The target was an excisionase family DNA binding protein from Deinococcus yavapaiensis KR-236, possibly a single domain of it.

Target sequence: MSDGVPNVLSLSVTADVLGVSYETLRGQADRGHVACVQFTPRGKRWVRREEVERLARMLHVIPDFSHAL

The binder was a nanobody, with this starting sequence: QVQLQESGGGLVQAGGSLRLSCAASERLDSFDFSGWFRQGPGKEREFAAAISWSGRRTYYADSVKGRFTISRDNDKNTVYLQMNSLKPDDTAVYYCAAAVEEPGGGPDREKDYDYWGQGTQVTVSS

This is the structural model for those sequences.
Amino acid sequence: MSDGVPNVLSLSVTADVLGVSYETLRGQADRGHVACVQFTPRGKRWVRREEVERLARMLHVIPDFSHAL
Amino acid sequence: QVQLQESGGGLVQAGGSLRLSCAASERLDSFDFSGWFRQGPGKEREFAAAISWSGRRTYYADSVKGRFTISRDNDKNTVYLQMNSLKPDDTAVYYCAAAVEEPGGGPDREKDYDYWGQGTQVTVSS
Repeated sequence: MSDGVPNVLSLSVTADVLGVSYETLRGQADRGHVACVQFTPRGKRWVRREEVERLARMLHVIPDFSHAL
Repeated sequence: QVQLQESGGGLVQAGGSLRLSCAASERLDSFDFSGWFRQGPGKEREFAAAISWSGRRTYYADSVKGRFTISRDNDKNTVYLQMNSLKPDDTAVYYCAAAVEEPGGGPDREKDYDYWGQGTQVTVSS
């Protein structure tokens, strides 16, 4: 059953969903520790929902996907 | 190419209010971060306010805190700057800026914004 949450979230939205500092998340992504997708060469980085859920488990937080709506 | 267009500037008496608008030629929700900068006479351009995609994170320069409110309406593809209790020192050209990805080093680094409007003049008379 779909909950209306997109399959990919920007880094900005991912930080809100995980309840973490955007600076920390962006730094981790810059260092290659967050699996990201870019659909265009200069486009924003996107995080797949399953990666957001993996990060949530690693951080021991409950993700709030209402921030992605 | 993305175009940003400011509007709502003008002449206002001290203590008055103005609302600036910034319309984007592409959907605003393709930009994770939007901001306003301003340049007063004889001054360098300075940060005024910024807002994240969700609106949950807003940022203000100390000089405007409590008087200015930034907001965004993704359905109208527009970012707003509500300016209350205006002072003569608020006289400046106000520039809208947008970044595809939210900056990591804080909201006030002009180099982290990808697109800029041409500016709208705000003049506050005493």

Numbering runs sequentially along each chain, not by an antibody scheme. The target's site included a polar patch (Ser10, Ser12, Asp16), a helical face (Tyr22, Glu23, Arg26), a basic loop (Lys44, Arg45) and a more hydrophobic area (Val13, His67, Ala68, Leu69). All structures and outcomes described here are a model's predictions, plausible but untested by experiment.

## Step 1: Asp32

Binder aspartate 32, in CDR1, was changed to phenylalanine. The aspartate had hydrogen-bonded to target Ser10, rested against Ser12 and formed a salt bridge with Lys44. The replacement was predicted to impair binding severely. No reliable pose emerged, probably because a bulky nonpolar ring could supply neither polar interaction.

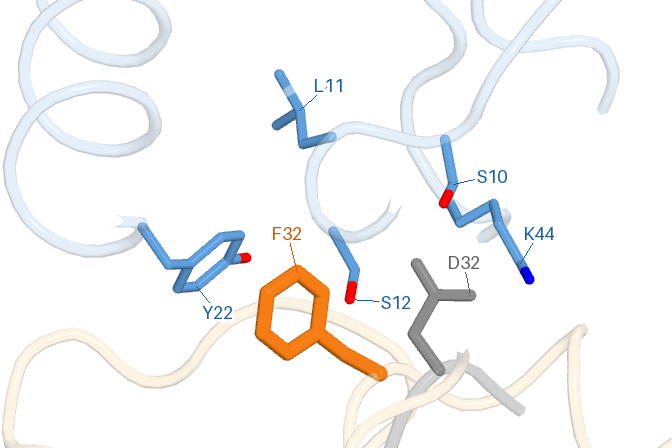
Aspartate 32 (gray) to phenylalanine (orange), overlaid on the earlier pose, with target Ser10, Ser12 and Lys44 in blue. Here and below, any dashes link polar atoms that lie close in one sampled model; only those that persist from model to model count as bonds in the text.

## Step 2: Ser30

Binder serine 30, whose backbone hydrogen-bonded to target Lys44, became threonine. Predicted binding was essentially unchanged, and serine stayed. Threonine kept the bond, as expected for a contact made through the backbone.

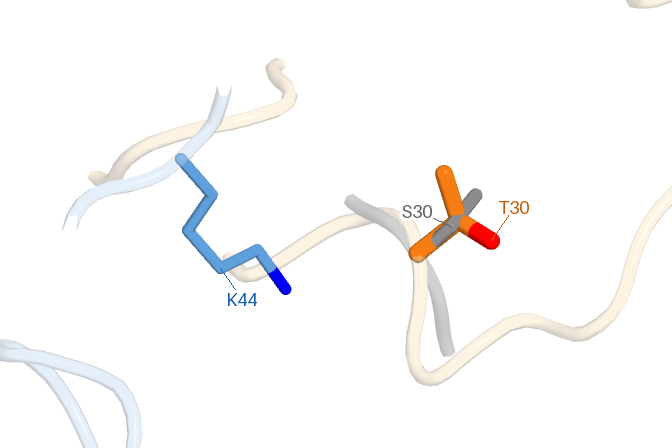
Serine 30 to threonine, beside target Lys44.

## Step 3: Gly104

In the binder's CDR3, glycine 104 to alanine altered a residue that grazed target Tyr22, Glu23 and Arg26. This was predicted to impair binding. Alanine brushed only Glu23 and Arg26, and the backbone bond to target Lys44 moved from binder Ser30 to Asp29. The loop may have needed glycine's conformational freedom.

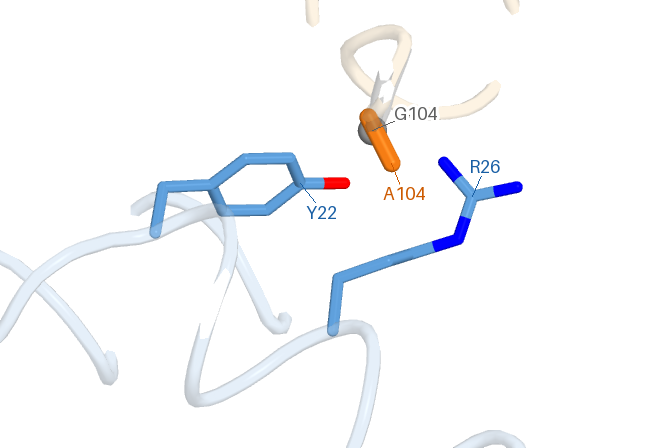
Glycine 104 to alanine, near target Tyr22 and Arg26.

## Step 4: Pro103

Binder proline 103, in light contact with target Tyr22 and Arg26, was changed to valine. A large loss of binding was predicted, and the nanobody could not be placed with confidence. Such faint contacts do not explain this; proline's ring may have held CDR3 in shape.

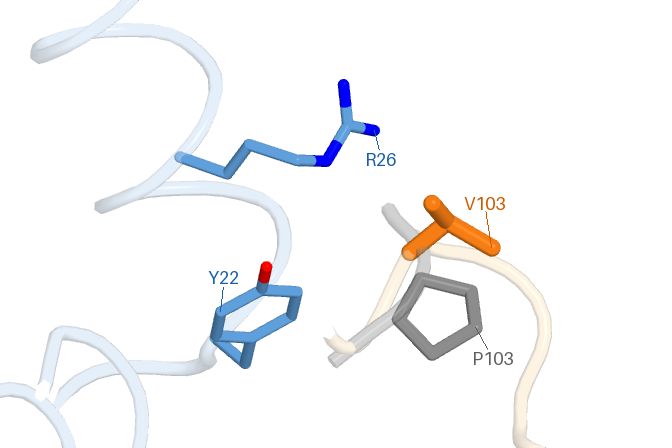
Proline 103 to valine, near target Tyr22 and Arg26.

## Step 5: Gly104

Binder glycine 104, at the fringe of target Tyr22, Glu23 and Arg26, next became tyrosine. The model predicted impaired binding, although the ring lay against Glu23 and Arg26. Since both a small and a large side chain lost ground, backbone freedom probably mattered more than added contact.

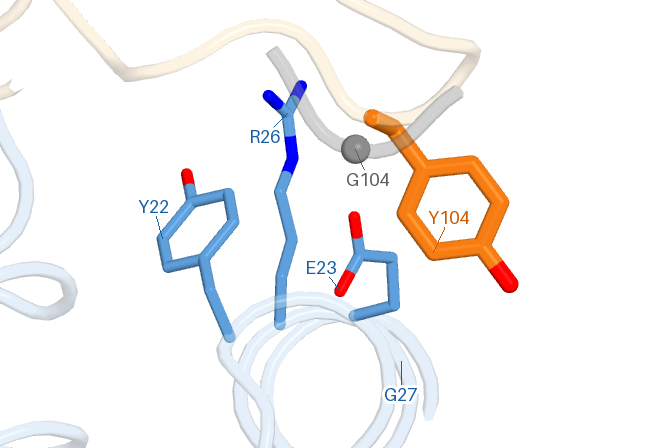
Glycine 104 to tyrosine, with target Tyr22, Glu23 and Arg26.

## Step 6: Glu102

Binder glutamate 102 was changed to tyrosine. It had hydrogen-bonded to target Ser12 and leaned on Tyr22, while its backbone bonded to Tyr22 and Arg26. Binding was predicted to suffer greatly, with no dependable pose. The rigid ring probably could not reach Ser12 while leaving those backbone bonds in place.

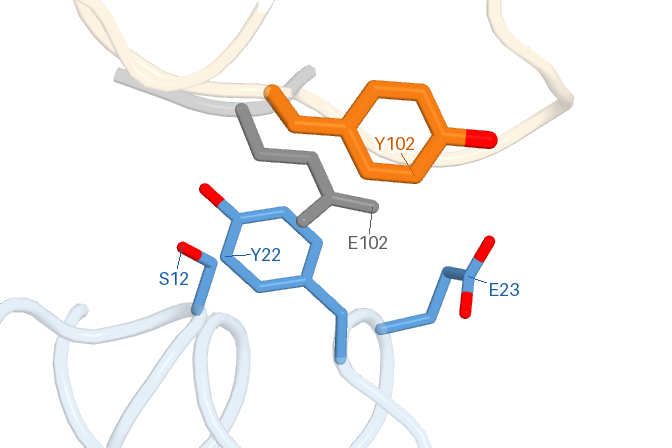
Glutamate 102 to tyrosine, with target Ser12, Tyr22 and Glu23.

## Step 7: Arg57

In CDR2, binder arginine 57 became tyrosine. The arginine had formed a salt bridge with target Asp16 and hydrogen bonds to both the backbone and side chain of Ser12. The replacement was predicted to impair binding sharply, leaving the pose uncertain. Tyrosine lacks the positive charge and multiple donors that this patch seemed to require.

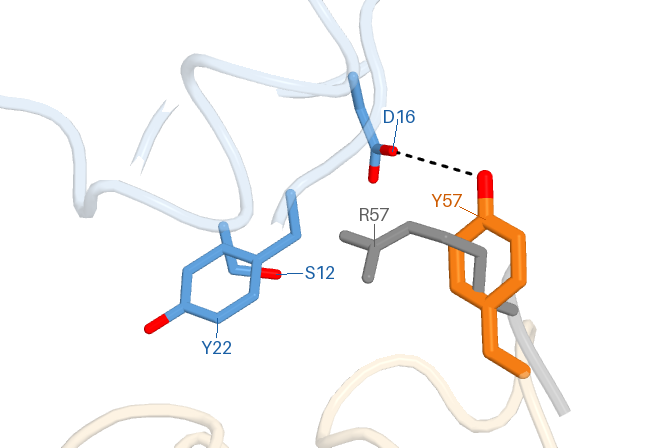
Arginine 57 to tyrosine, with target Ser12, Asp16 and Tyr22.

## Step 8: Glu101

Binder glutamate 101 was changed to phenylalanine. It had made salt bridges with target Arg26 and Arg45, also lying against Arg45 and bonding to its backbone. Predicted binding fell steeply, and no convincing complex formed. The likely cause was the loss of a negative charge between two arginines.

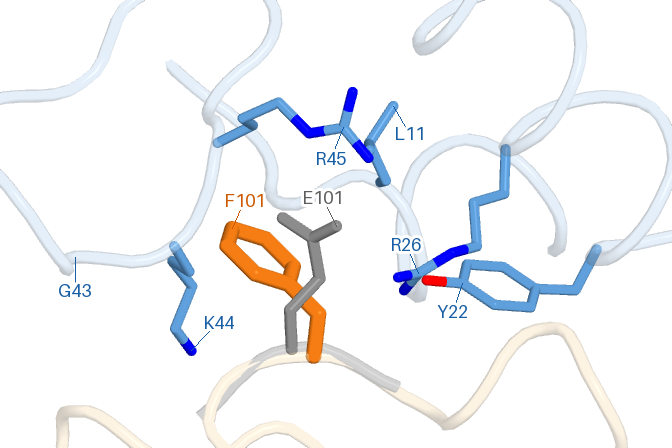
Glutamate 101 to phenylalanine, overlaid on the earlier pose, with target Arg26, Lys44 and Arg45.

## Step 9: Ser52

Binder serine 52, a CDR2 residue just reaching target Ser12, became threonine. This was predicted to improve binding, and the variant replaced the starting design as the best design so far. Threonine touched Ser12 just as lightly, and binder Ser30 lost its backbone bond to target Lys44. The contacts do not explain the gain, though a branched side chain may have steadied the loop.

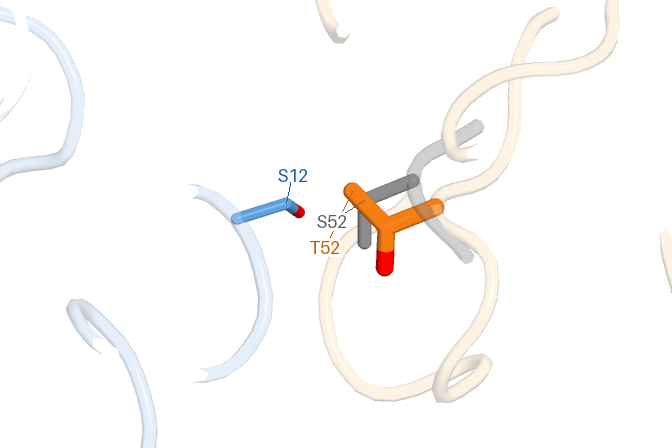
Serine 52 to threonine, beside target Ser12.

## Step 10: Glu101

With Thr52 carried forward, binder glutamate 101, still paired with target Arg26 and Arg45, was changed to arginine. Severely impaired binding was predicted, without a trustworthy pose. Reversing the charge presumably turned attraction into repulsion.

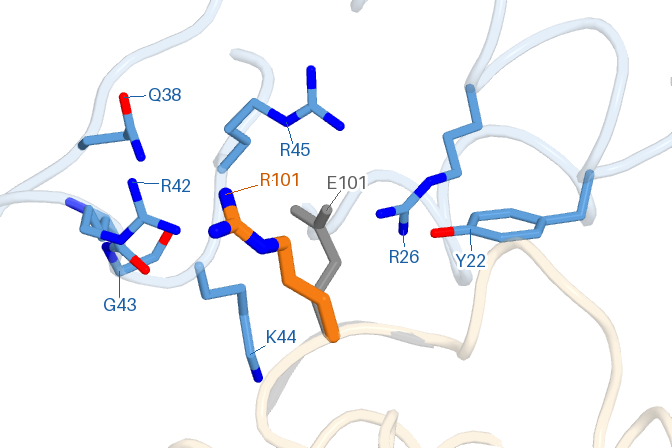
Glutamate 101 to arginine, overlaid on the earlier pose, with target Arg26, Lys44 and Arg45.

## Step 11: Pro103

Binder proline 103, which skimmed target Tyr22 and Arg26, became leucine. The replacement was predicted to impair binding greatly, and the model found no secure placement. Leucine and valine are both nonpolar like proline, so the missing property was probably its constrained backbone.

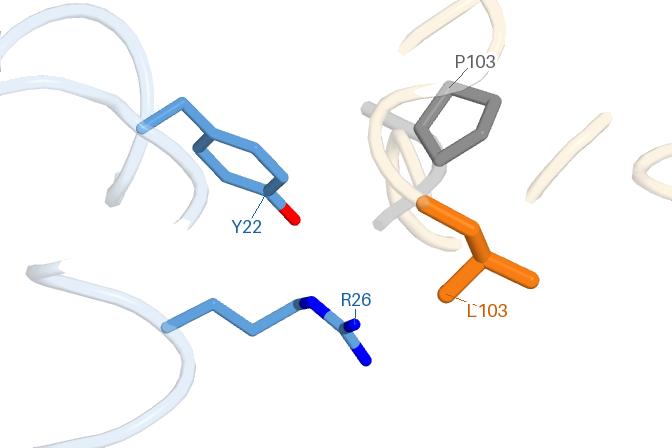
Proline 103 to leucine, near target Tyr22 and Arg26.

## Step 12: Phe31

Phenylalanine 31 to tyrosine added a hydroxyl to a binder residue in marginal contact with target Lys44. Predicted binding stayed about level with the best design so far, so phenylalanine remained. Tyrosine made the same slight contact, and its hydroxyl apparently found no partner on the target.

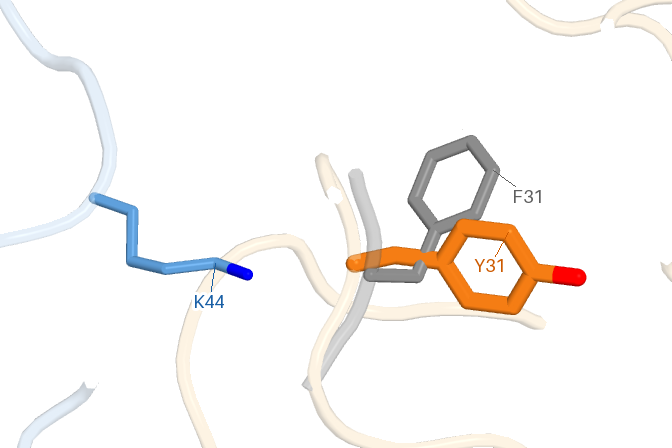
Phenylalanine 31 to tyrosine, beside target Lys44.

## Step 13: Glu101

Binder glutamate 101, which bridged target Arg26 and Arg45, was changed to aspartate. This was predicted to impair binding heavily. Aspartate lost both salt bridges and only grazed target Lys44. It has the same charge but is one carbon shorter, suggesting that the position needed reach as well as charge.

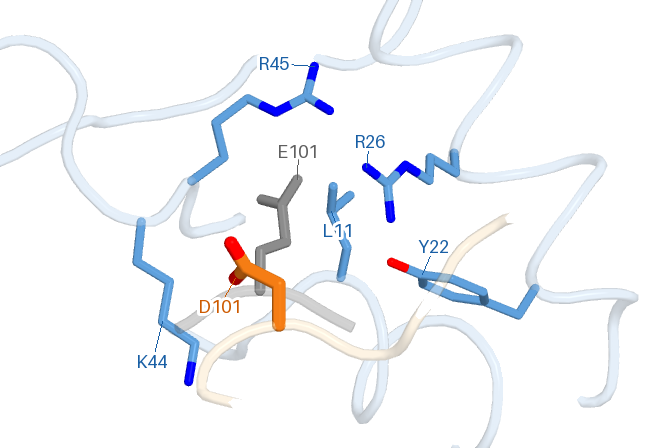
Glutamate 101 to aspartate, with target Arg26, Lys44 and Arg45.

## Step 14: Arg56

Binder arginine 56, in CDR2, became valine. The arginine had lain against target Asp16 and His67 and hydrogen-bonded to the histidine. Improved binding was predicted, and Val56 joined Thr52 in the best design so far. Valine touched both residues without the hydrogen bond, and binder Ser54 now also rested on target His67. A compact side chain may have let the loop settle closer, with less flexibility to lose on binding.

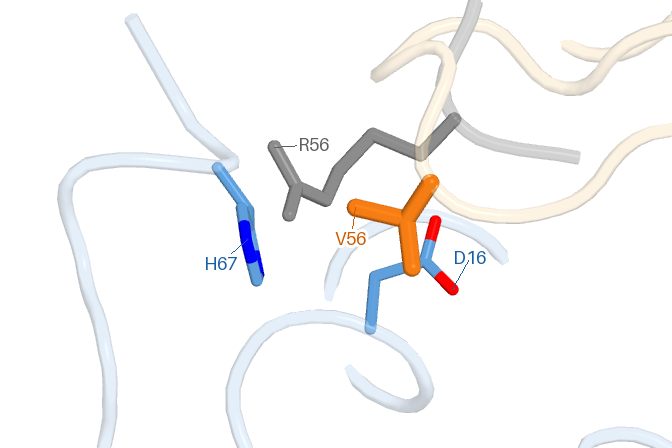
Arginine 56 to valine, with target Asp16 and His67.

## Step 15: Phe33

Binder phenylalanine 33, a CDR1 residue with no consistent target contact, was changed to leucine. The replacement was predicted to improve binding and was kept. Leucine made no lasting contact either, but binder Gly105 gained a backbone hydrogen bond to target Glu23, while binder Glu101 lost its bond to the backbone of target Arg45. The effect was probably indirect, perhaps through repacking that shifted CDR3.

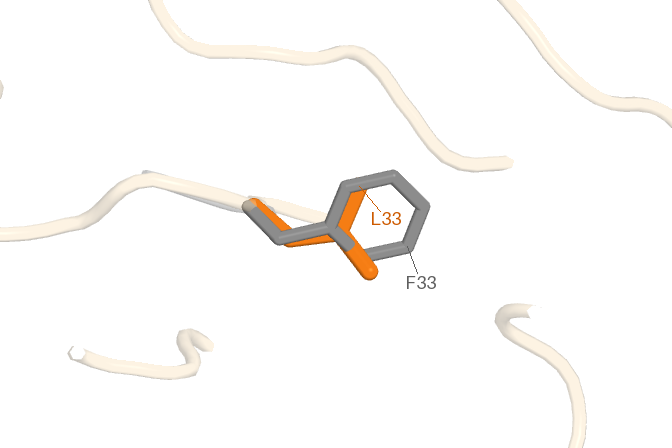
Phenylalanine 33 to leucine, with no target residue near enough to show.

## Step 16: Arg57

On the design carrying Leu33, Thr52 and Val56, binder arginine 57 became valine. The arginine had still engaged target Ser12 and Asp16. Predicted binding was far weaker, with no credible pose. Like tyrosine, valine could not replace the salt bridge and paired hydrogen bonds, which probably explains why a swap that suited position 56 did not suit its neighbor.

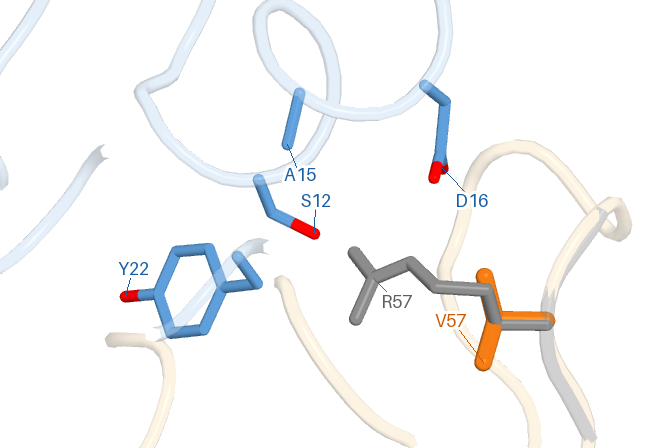
Arginine 57 to valine, overlaid on the earlier pose, with target Ser12, Asp16 and Tyr22.

## Step 17: Asp32

Binder aspartate 32, still bonded to target Ser10 and Lys44 and touching Ser12, was changed to leucine. The model predicted a major impairment of binding and could not settle on a pose. Leucine is nearer to aspartate in size than phenylalanine is, so lost polar interactions were the likelier common cause.

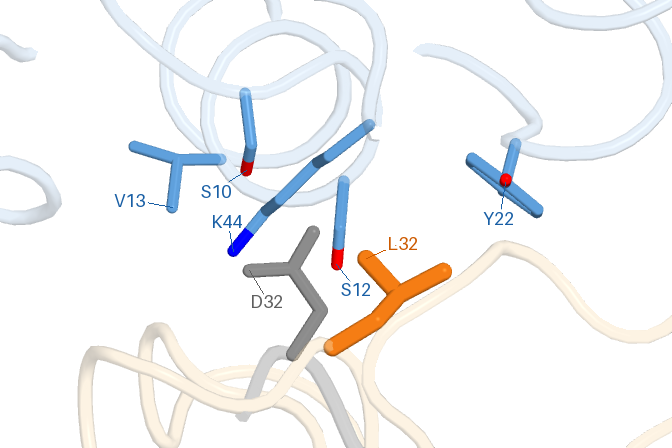
Aspartate 32 to leucine, overlaid on the earlier pose, with target Ser10, Ser12 and Lys44.

## The final design and the target's preferences

The best design overall carried three replacements: phenylalanine 33 to leucine, serine 52 to threonine and arginine 56 to valine. It was predicted to bind far better than the start, with a confidently modelled interface.

Final sequence: QVQLQESGGGLVQAGGSLRLSCAASERLDSFDLSGWFRQGPGKEREFAAAITWSGVRTYYADSVKGRFTISRDNDKNTVYLQMNSLKPDDTAVYYCAAAVEEPGGGPDREKDYDYWGQGTQVTVSS

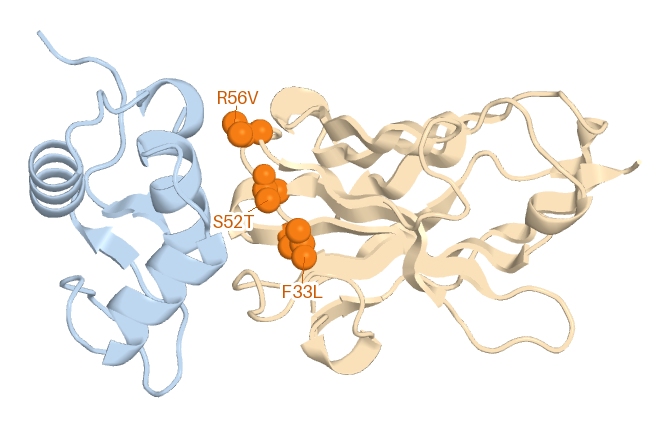
The final complex, with the target pale blue, the binder pale orange and the replaced side chains as orange spheres.

The predictions favored a binder anchored by four charged residues: Asp32 for target Ser10 and Lys44, Arg57 for target Ser12 and Asp16, Glu101 with the length to reach target Arg26 and Arg45, and Glu102 for target Ser12 and Tyr22. Binder Trp53 covered target Val13, Ala68 and Leu69, while binder Ser54, Val100 and Gly105 added hydrogen bonds, though none of these four was varied.

Predicted gains came from around the anchors, with a compact nonpolar residue at binder position 56, threonine at 52 and leucine at 33. The predictions argued against putting aromatic or nonpolar side chains in place of the anchors, shortening Glu101 or reversing its charge, and replacing binder Pro103 or Gly104, which touched little but probably shaped CDR3.